User: The target is an Hpt domain-containing protein from Burkholderiales, and the site is a mostly helical surface with a short loop. The binder is a nanobody.

Target: MSHTSPSEPPIDLQVLPDLTGCDDAMRDEFLADFRVTASESRDMLRQAMDAGDAAALASAAHRIKSSARYMGAMPLGQMSERLEQAGERADLDGARALLAQWHSEWQRVDGFIAGHLGLG

Starting nanobody: QVQLVESGGGLVQAGGSLRLSCAASGARFPPPMFTWFRQAPGKEREFVAAVFLFLSGATYLPSVKGRFTISRDNAKNTVYLQMSSLKPEDTAVYYCGGLDEDPTDYDDRKRYWGQGTQVTVSS

The predicted pose of the binder on its target:
């Protein structure tokens, strides 16, 4: 009935190669760099929320939304889009609720990349 | 909204060098990925190099790896393609592209392209 499977992969590994023609090694280089970028964007989202700065929140969410989608991290991209829209509406209460879900998905993405790349 | 303008093409002898520029204007949010493509007459557009705005590395077409270097000037919102050891096979129109929409959404896939800049490598 309820399809609440947490086992859905957080990343579709074929998205970036399909879009760009890169090979697996090139994709994996981008994934490694993406972990750093996503962590920095997380910090920027937190800073914007702490400051009550809806415009900064929308800007930070926009950055990670596009990067996540290019990497194939579609759920993270979708959650980032919701954060961006909340920031555009200056709905900081709604954004705060979404941010918890975003952090959970970010952890799934980061762990998936680490496992995929053989990082401990 | 985002406009991309390429420049720096020209005629050069084999073994020579050129630096292409791609300037983004009109952006509140620059594209997260800047891509260089090229298209030779009668051929399909071919990926050359890409750099993500927030990543430290770049990705290259294998045939240009080691000869071409992509870089960026954050202050000018400009991406460069330094091309060296040029070969006649590199002759093409070079396009800068960016995509700030969902790349998997066919209806909203809006890739920004410039007019292109011609690179001609004579033997």
């Amino acid at each position: 009935m309820s399809h609440t499977s947490p086992s859905e992969p957080p990343i579709d590994l074929q998205v970036l190669p399909d879009l760009t023609g890169c090979d697996d090694a090139m994709r994996d280089e981008f994934l490694a760099d993406f972990r750093v970028t996503a962590s920095e964007s997380r910090d920027m989202l937190r800073q914007a929320m702490d400051a009550g700065d809806a415009a900064a929140l929308a800007s930070a969410a926009h950055r990670i939304k596009s990067s996540a989608r290019y990497m194939g991290a579609m759920p993270l991209g979708q959650m980032s889009e919701r954060l961006e829209q909340a920031g555009e509406r200056a709905d900081l209460d709604g954004a705060r609720a979404l941010l918890a879900q975003w952090h959970s998905e970010w952890q799934r993405v980061d762990g998936f990349i680490a496992g995929h790349l053989g990082l401990g | 909204q985002v406009q991309l303008v390429e420049s720096g093409g020209g005629l050069v002898q084999a073994g020579g060098s050129l630096r292409l520029s791609c300037a983004a204007s009109g952006a509140r949010f620059p594209p997260p990925m800047f891509t260089w493509f090229r298209q030779a007459p009668g051929k399909e557009r071919e990926f050359v190099a890409a750099v993500f705005l927030f990543l430290s590395g770049a990705t290259y077409l294998p045939s240009v790896k080691g000869r071409f270097t992509i870089s960026r000037d954050n202050a000018k919102n400009t991406v460069y393609l330094q091309m060296s050891s040029l070969k006649p096979e590199d002759t093409a129109v070079y396009y800068c592209g960016g995509l700030d929409e969902d790349p998997t959404d066919y209806d909203d896939r809006k890739r920004y392209w410039g007019q292109g800049t011609q690179v001609t490598v004579s033997s």

Expert: Every structure and outcome here is a computer prediction, with no binding measurements behind it. Residues are numbered sequentially, not by an antibody scheme. The starting nanobody, our current lead, has no reliable placement on the target.

User: What does F52→L/L55→R/D102→Y do?

Expert: It comes out level in the prediction. With two changes in CDR2 and one in CDR3, the placement is still too uncertain to interpret.

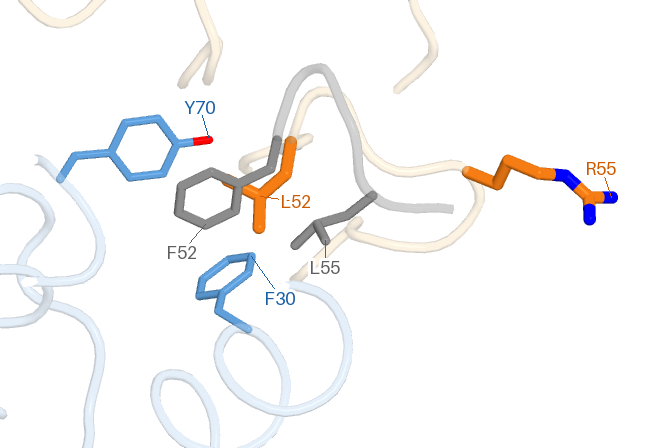
F52→L and L55→R near target F30 and Y70, with the old binder overlaid on the new pose, old side chains gray, new ones orange and target residues blue. Here and below, any dashes link polar atoms that lie close in one sampled model; the description keeps to bonds found in a majority of the models.

User: And L55→E alone?

Expert: No difference is expected. An acid at this CDR2 position also leaves the nanobody without a settled pose.

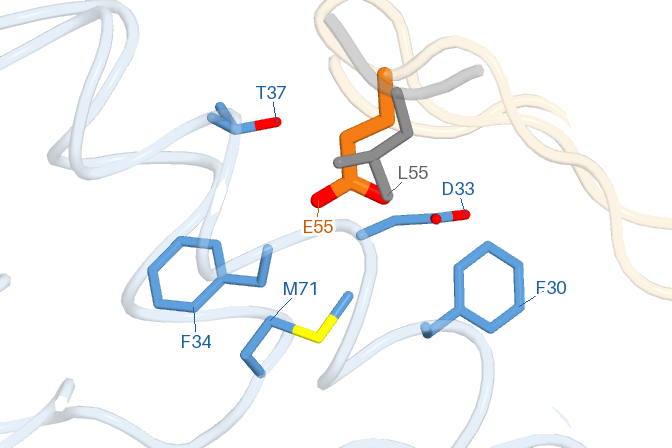
L55→E near target F30, D33, F34, T37 and M71.

User: How about F54→N/T59→W/P103→L?

Expert: This candidate ties in silico and is set aside, although contacts emerge. In CDR2, N54 hydrogen-bonds to the backbone of target R63, and W59 lies against target E29, F30 and D33. In CDR3, L103 grazes target R69.

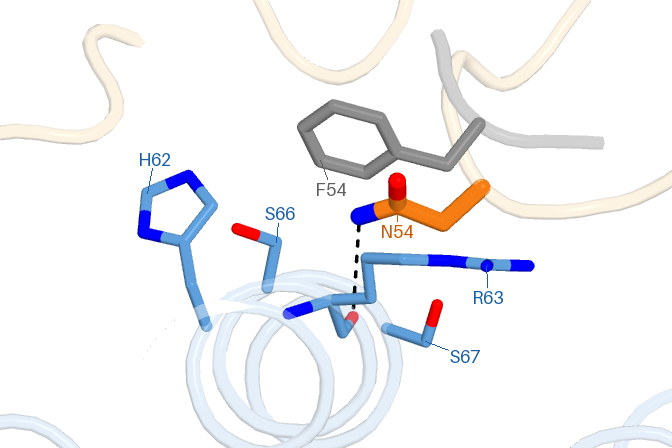
F54→N near target H62, R63, S66 and S67, with the old binder overlaid.

User: What about M33→Q/G57→S/A58→N?

Expert: Predicted binding is about the same. These polar changes in CDR1 and CDR2 yield no dependable pose, so the start remains the current lead.

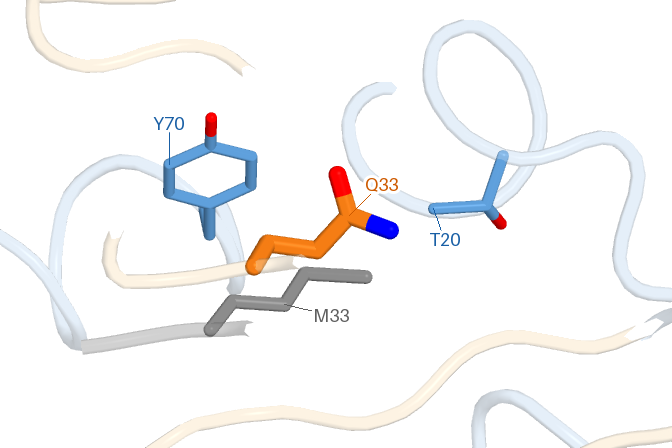
M33→Q near target T20 and Y70.

User: How does M33→L/F54→Y/Y106→P fare?

Expert: It is predicted to bind better and becomes the current lead. In the now defined pose, L33 rests against target T20 and Y70. Y54 lies along target R63 and S66 and hydrogen-bonds to H62, which a phenylalanine side chain cannot do. P106 in CDR3 has no consistent partner. Since the changes arrive together, none can take individual credit.

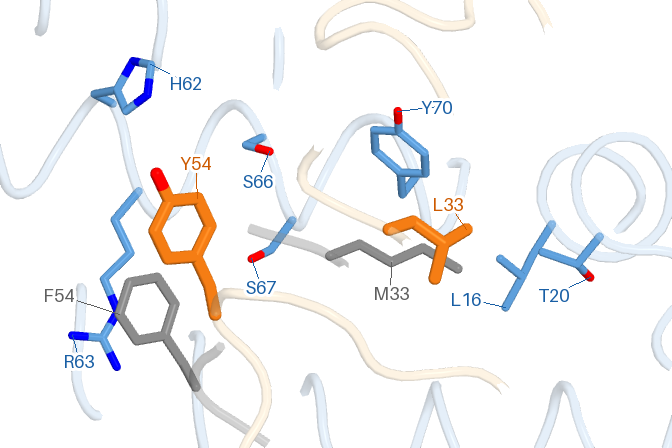
F54→Y and M33→L near target T20, H62, R63, S66 and Y70.

User: And P32→G/S56→T/R111→D?

Expert: The prediction is essentially unchanged, so none is kept. T56 hydrogen-bonds to target D33 as serine does, adding a backbone bond to it and contact with target T37. However, G32 in CDR1 nearly loses target Y70, and D111 in CDR3 gives up arginine's bonds to the backbone of target D18 and L19. Gains and losses may cancel.

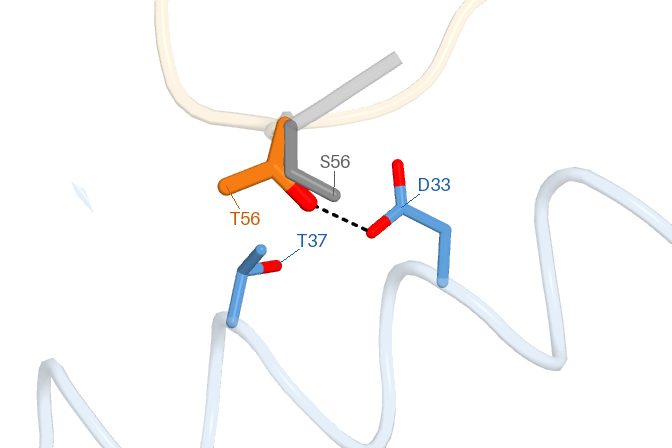
S56→T near target D33 and T37.

User: What does P103→L do alone?

Expert: It matches the current lead in silico and is not adopted. Proline sits against target L19, R69 and Y70, whereas leucine only brushes R69. Binder F47 gains target G21, while binder T104 loses target M74.

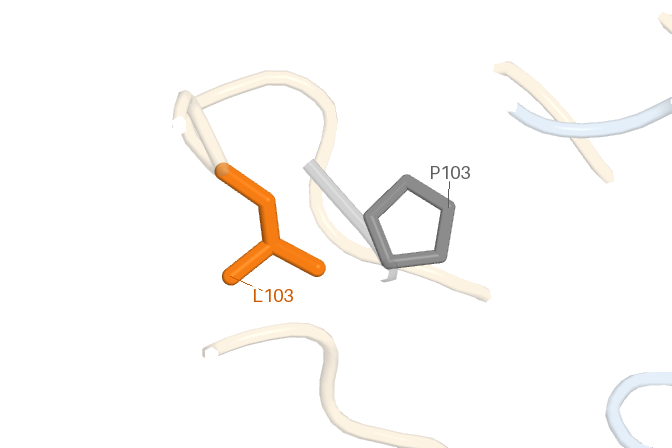
P103→L, with the old binder overlaid on the new pose.

User: What about F52→I?

Expert: This change is expected to help and is carried forward. Phenylalanine contacts target S67, Y70 and M71, while isoleucine meets F30 and Y70. The smaller, branched side chain may fit those two aromatic rings better. Binder F47 also reaches target G21. Binder E101 takes over D100's backbone bond to target Y70 but loses its own bond to target H62.

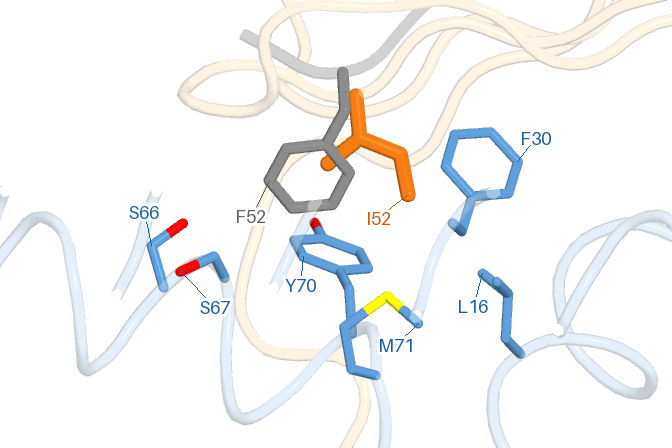
F52→I near target F30, S67, Y70 and M71.

User: And P103→V?

Expert: It is neutral in the prediction, so proline stays. Valine holds none of proline's contacts with target L19, R69 and Y70, though binder T104 shifts from target M74 to R69, perhaps compensating.

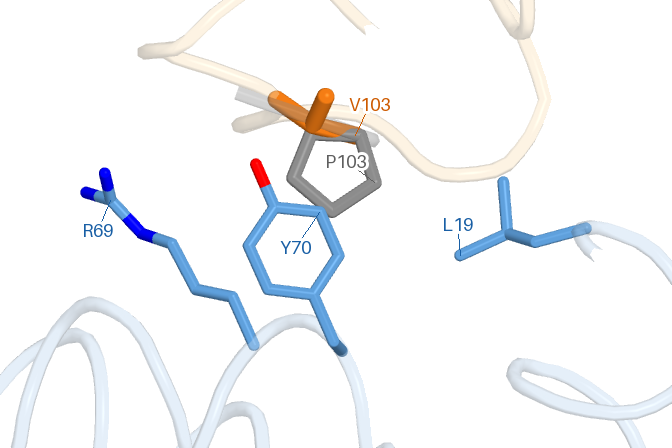
P103→V near target L19, R69 and Y70.

User: What about a ring there, P103→F?

Expert: Predicted binding is again similar, and the current lead stands. Of proline's target partners, phenylalanine keeps only Y70, while binder P106 replaces T104 against target M74. Position 103 seems to tolerate varied nonpolar shapes.

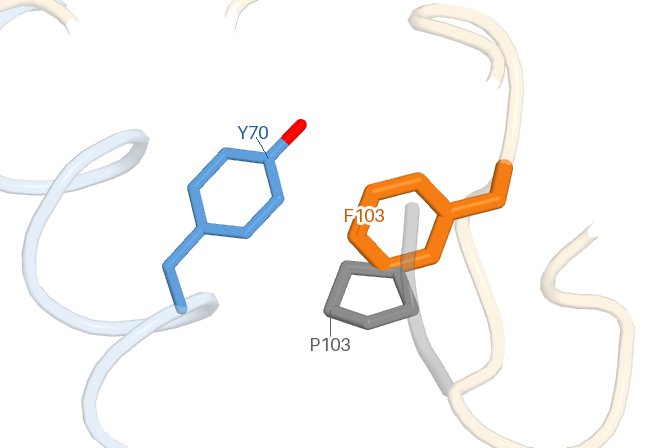
P103→F near target Y70, with the old binder overlaid.

User: How does Y54→G/P103→F do?

Expert: It is predicted to bind more weakly and is dropped. Tyrosine covers target H62, R63 and S66, but glycine has no side chain and merely skims target T37. F103 contacts target R69 and Y70. Because P103→F alone is neutral, losing the tyrosine is the likely cause.

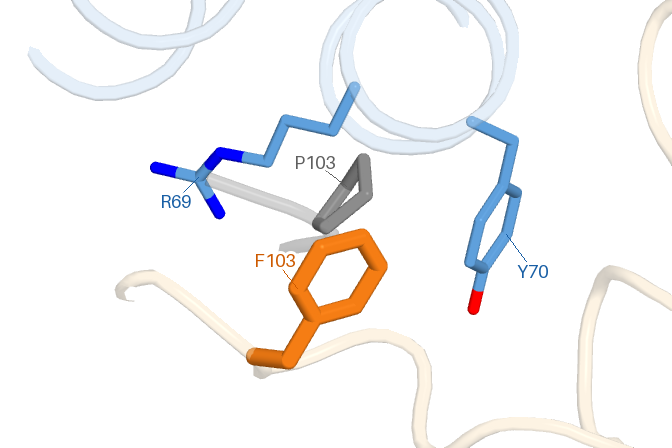
P103→F near target R69 and Y70, with the old binder overlaid.

User: And Y54→D/L55→F/R109→K?

Expert: This candidate draws level in silico and is not kept. D54 trades tyrosine's packing for a salt bridge to target R63, which may explain why it fares better than glycine. F55 retains leucine's target partners F30 and F34 and spreads onto D33, T37, S67 and M71, so it could also compensate. In CDR3, K109 loses arginine's faint contact with target D18 and L19.

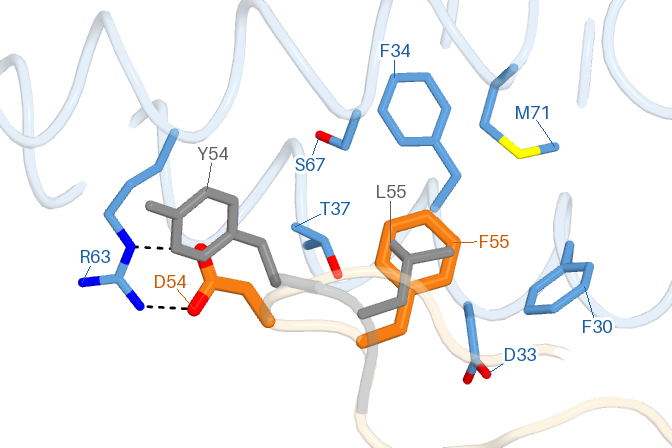
L55→F and Y54→D near target F30, D33, F34, T37 and R63.

User: What does P32→G do by itself?

Expert: It comes out ahead in the prediction and becomes the current lead. Glycine gives up most of proline's contact with target Y70, but binder D100 regains its backbone bond to that tyrosine, and binder E101 its bond to target H62. A more flexible CDR1 may let CDR3 settle. The earlier tie involving G32 has two other changes and still carries F52, so context appears to matter.

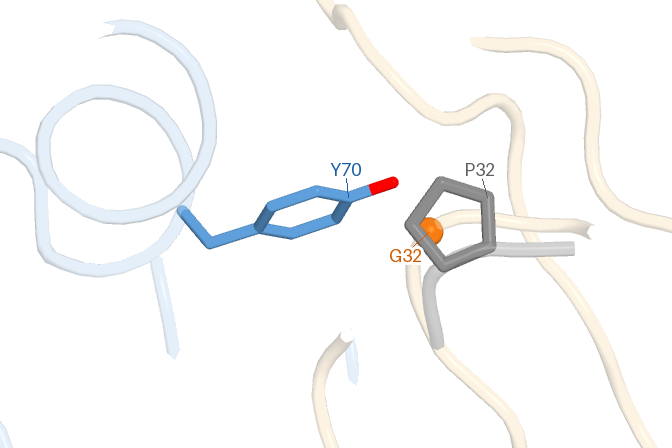
P32→G near target Y70.

User: How about P103→L/R109→E?

Expert: The pair is expected to make little difference and is set aside. L103 contacts target Y70, as proline now does, while E109 loses arginine's contact with target L19.

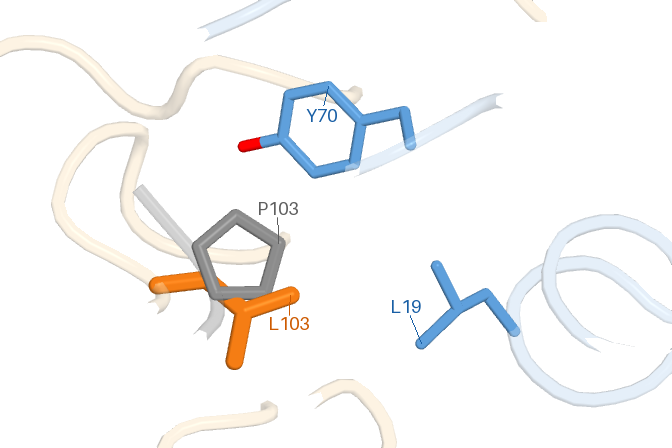
P103→L near target L19 and Y70.

User: And P31→I/P103→L/R109→E?

Expert: It outperforms the current lead in silico, and all three changes are kept. L103 reaches target R69 as well as Y70, while E109 only grazes target L19. P31→I in CDR1 is the sole difference from the previous candidate, so it appears decisive in this combination. Neither residue at 31 steadily touches the target, so its contacts do not explain why.

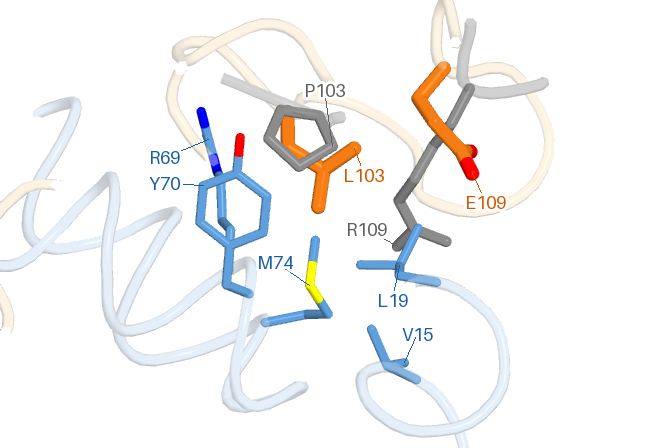
P103→L and R109→E near target V15, L19, R69, Y70 and M74.

User: What does L99→T/K110→I do?

Expert: This CDR3 pair is predicted to bind more tightly and is kept. L99 lies against target L19 and Y70, with a backbone bond to the latter; T99 instead bonds to Y70 through its hydroxyl. Lysine at 110 has no stable partner, whereas I110 covers target L19, as binder L33 now does too. The pair may divide leucine's polar and nonpolar roles, though neither change is tested alone.

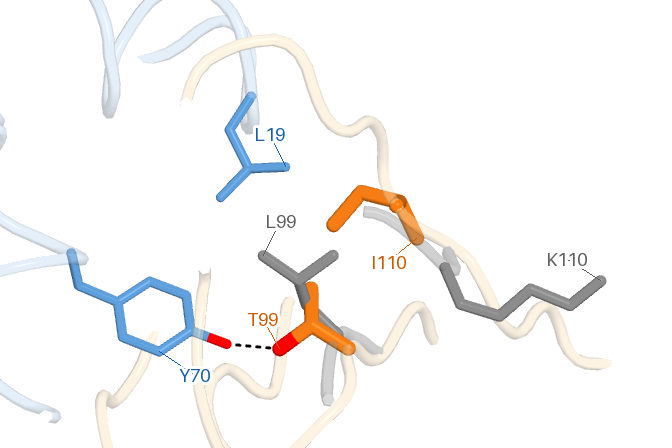
L99→T and K110→I near target L19 and Y70.

User: Which design is best overall?

Expert: That last candidate, carrying P31→I/P32→G/M33→L/F52→I/F54→Y/L99→T/P103→L/Y106→P/R109→E/K110→I. It is predicted to bind far better than the start, with a confidently modelled interface.

Final nanobody: QVQLVESGGGLVQAGGSLRLSCAASGARFPIGLFTWFRQAPGKEREFVAAVILYLSGATYLPSVKGRFTISRDNAKNTVYLQMSSLKPEDTAVYYCGGTDEDLTDPDDEIRYWGQGTQVTVSS

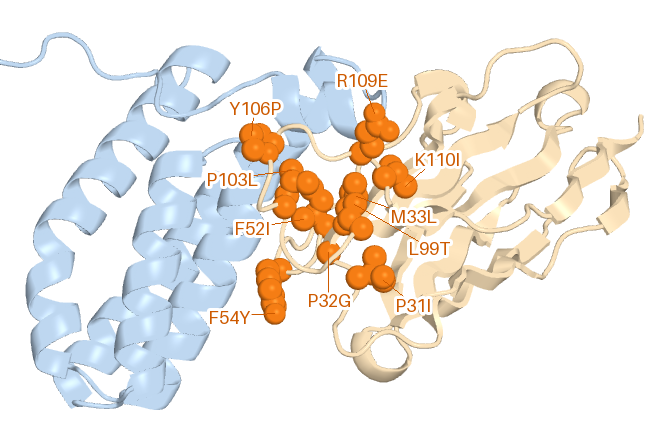
The final complex, with the target pale blue, the binder pale orange and side chains that differ from the start as orange spheres.

User: What does this target want from a binder?

Expert: The predictions favor aliphatic side chains over its hydrophobic patch: binder L33, L103 and I110 around target L19, and binder I52 and L55 around target F30. Framework F37 and F47 extend that cover to target T20. Target Y70 takes both packing and hydrogen bonds, the latter from binder T99 and the D100 backbone.

Around this patch, the modelled interface uses matched polar partners. Binder Y54 and E101 bond to target H62, binder S56 and the G57 backbone to target D33, and binder T59 and K65 to target E29. Binder D102 forms salt bridges with target K65 and R69.

The predictions also favor glycine at binder position 32 and isoleucine at 31 in this background, despite little direct contact. They argue against stripping position 54 to glycine, and show no gain from swapping nonpolar residues at 103 alone.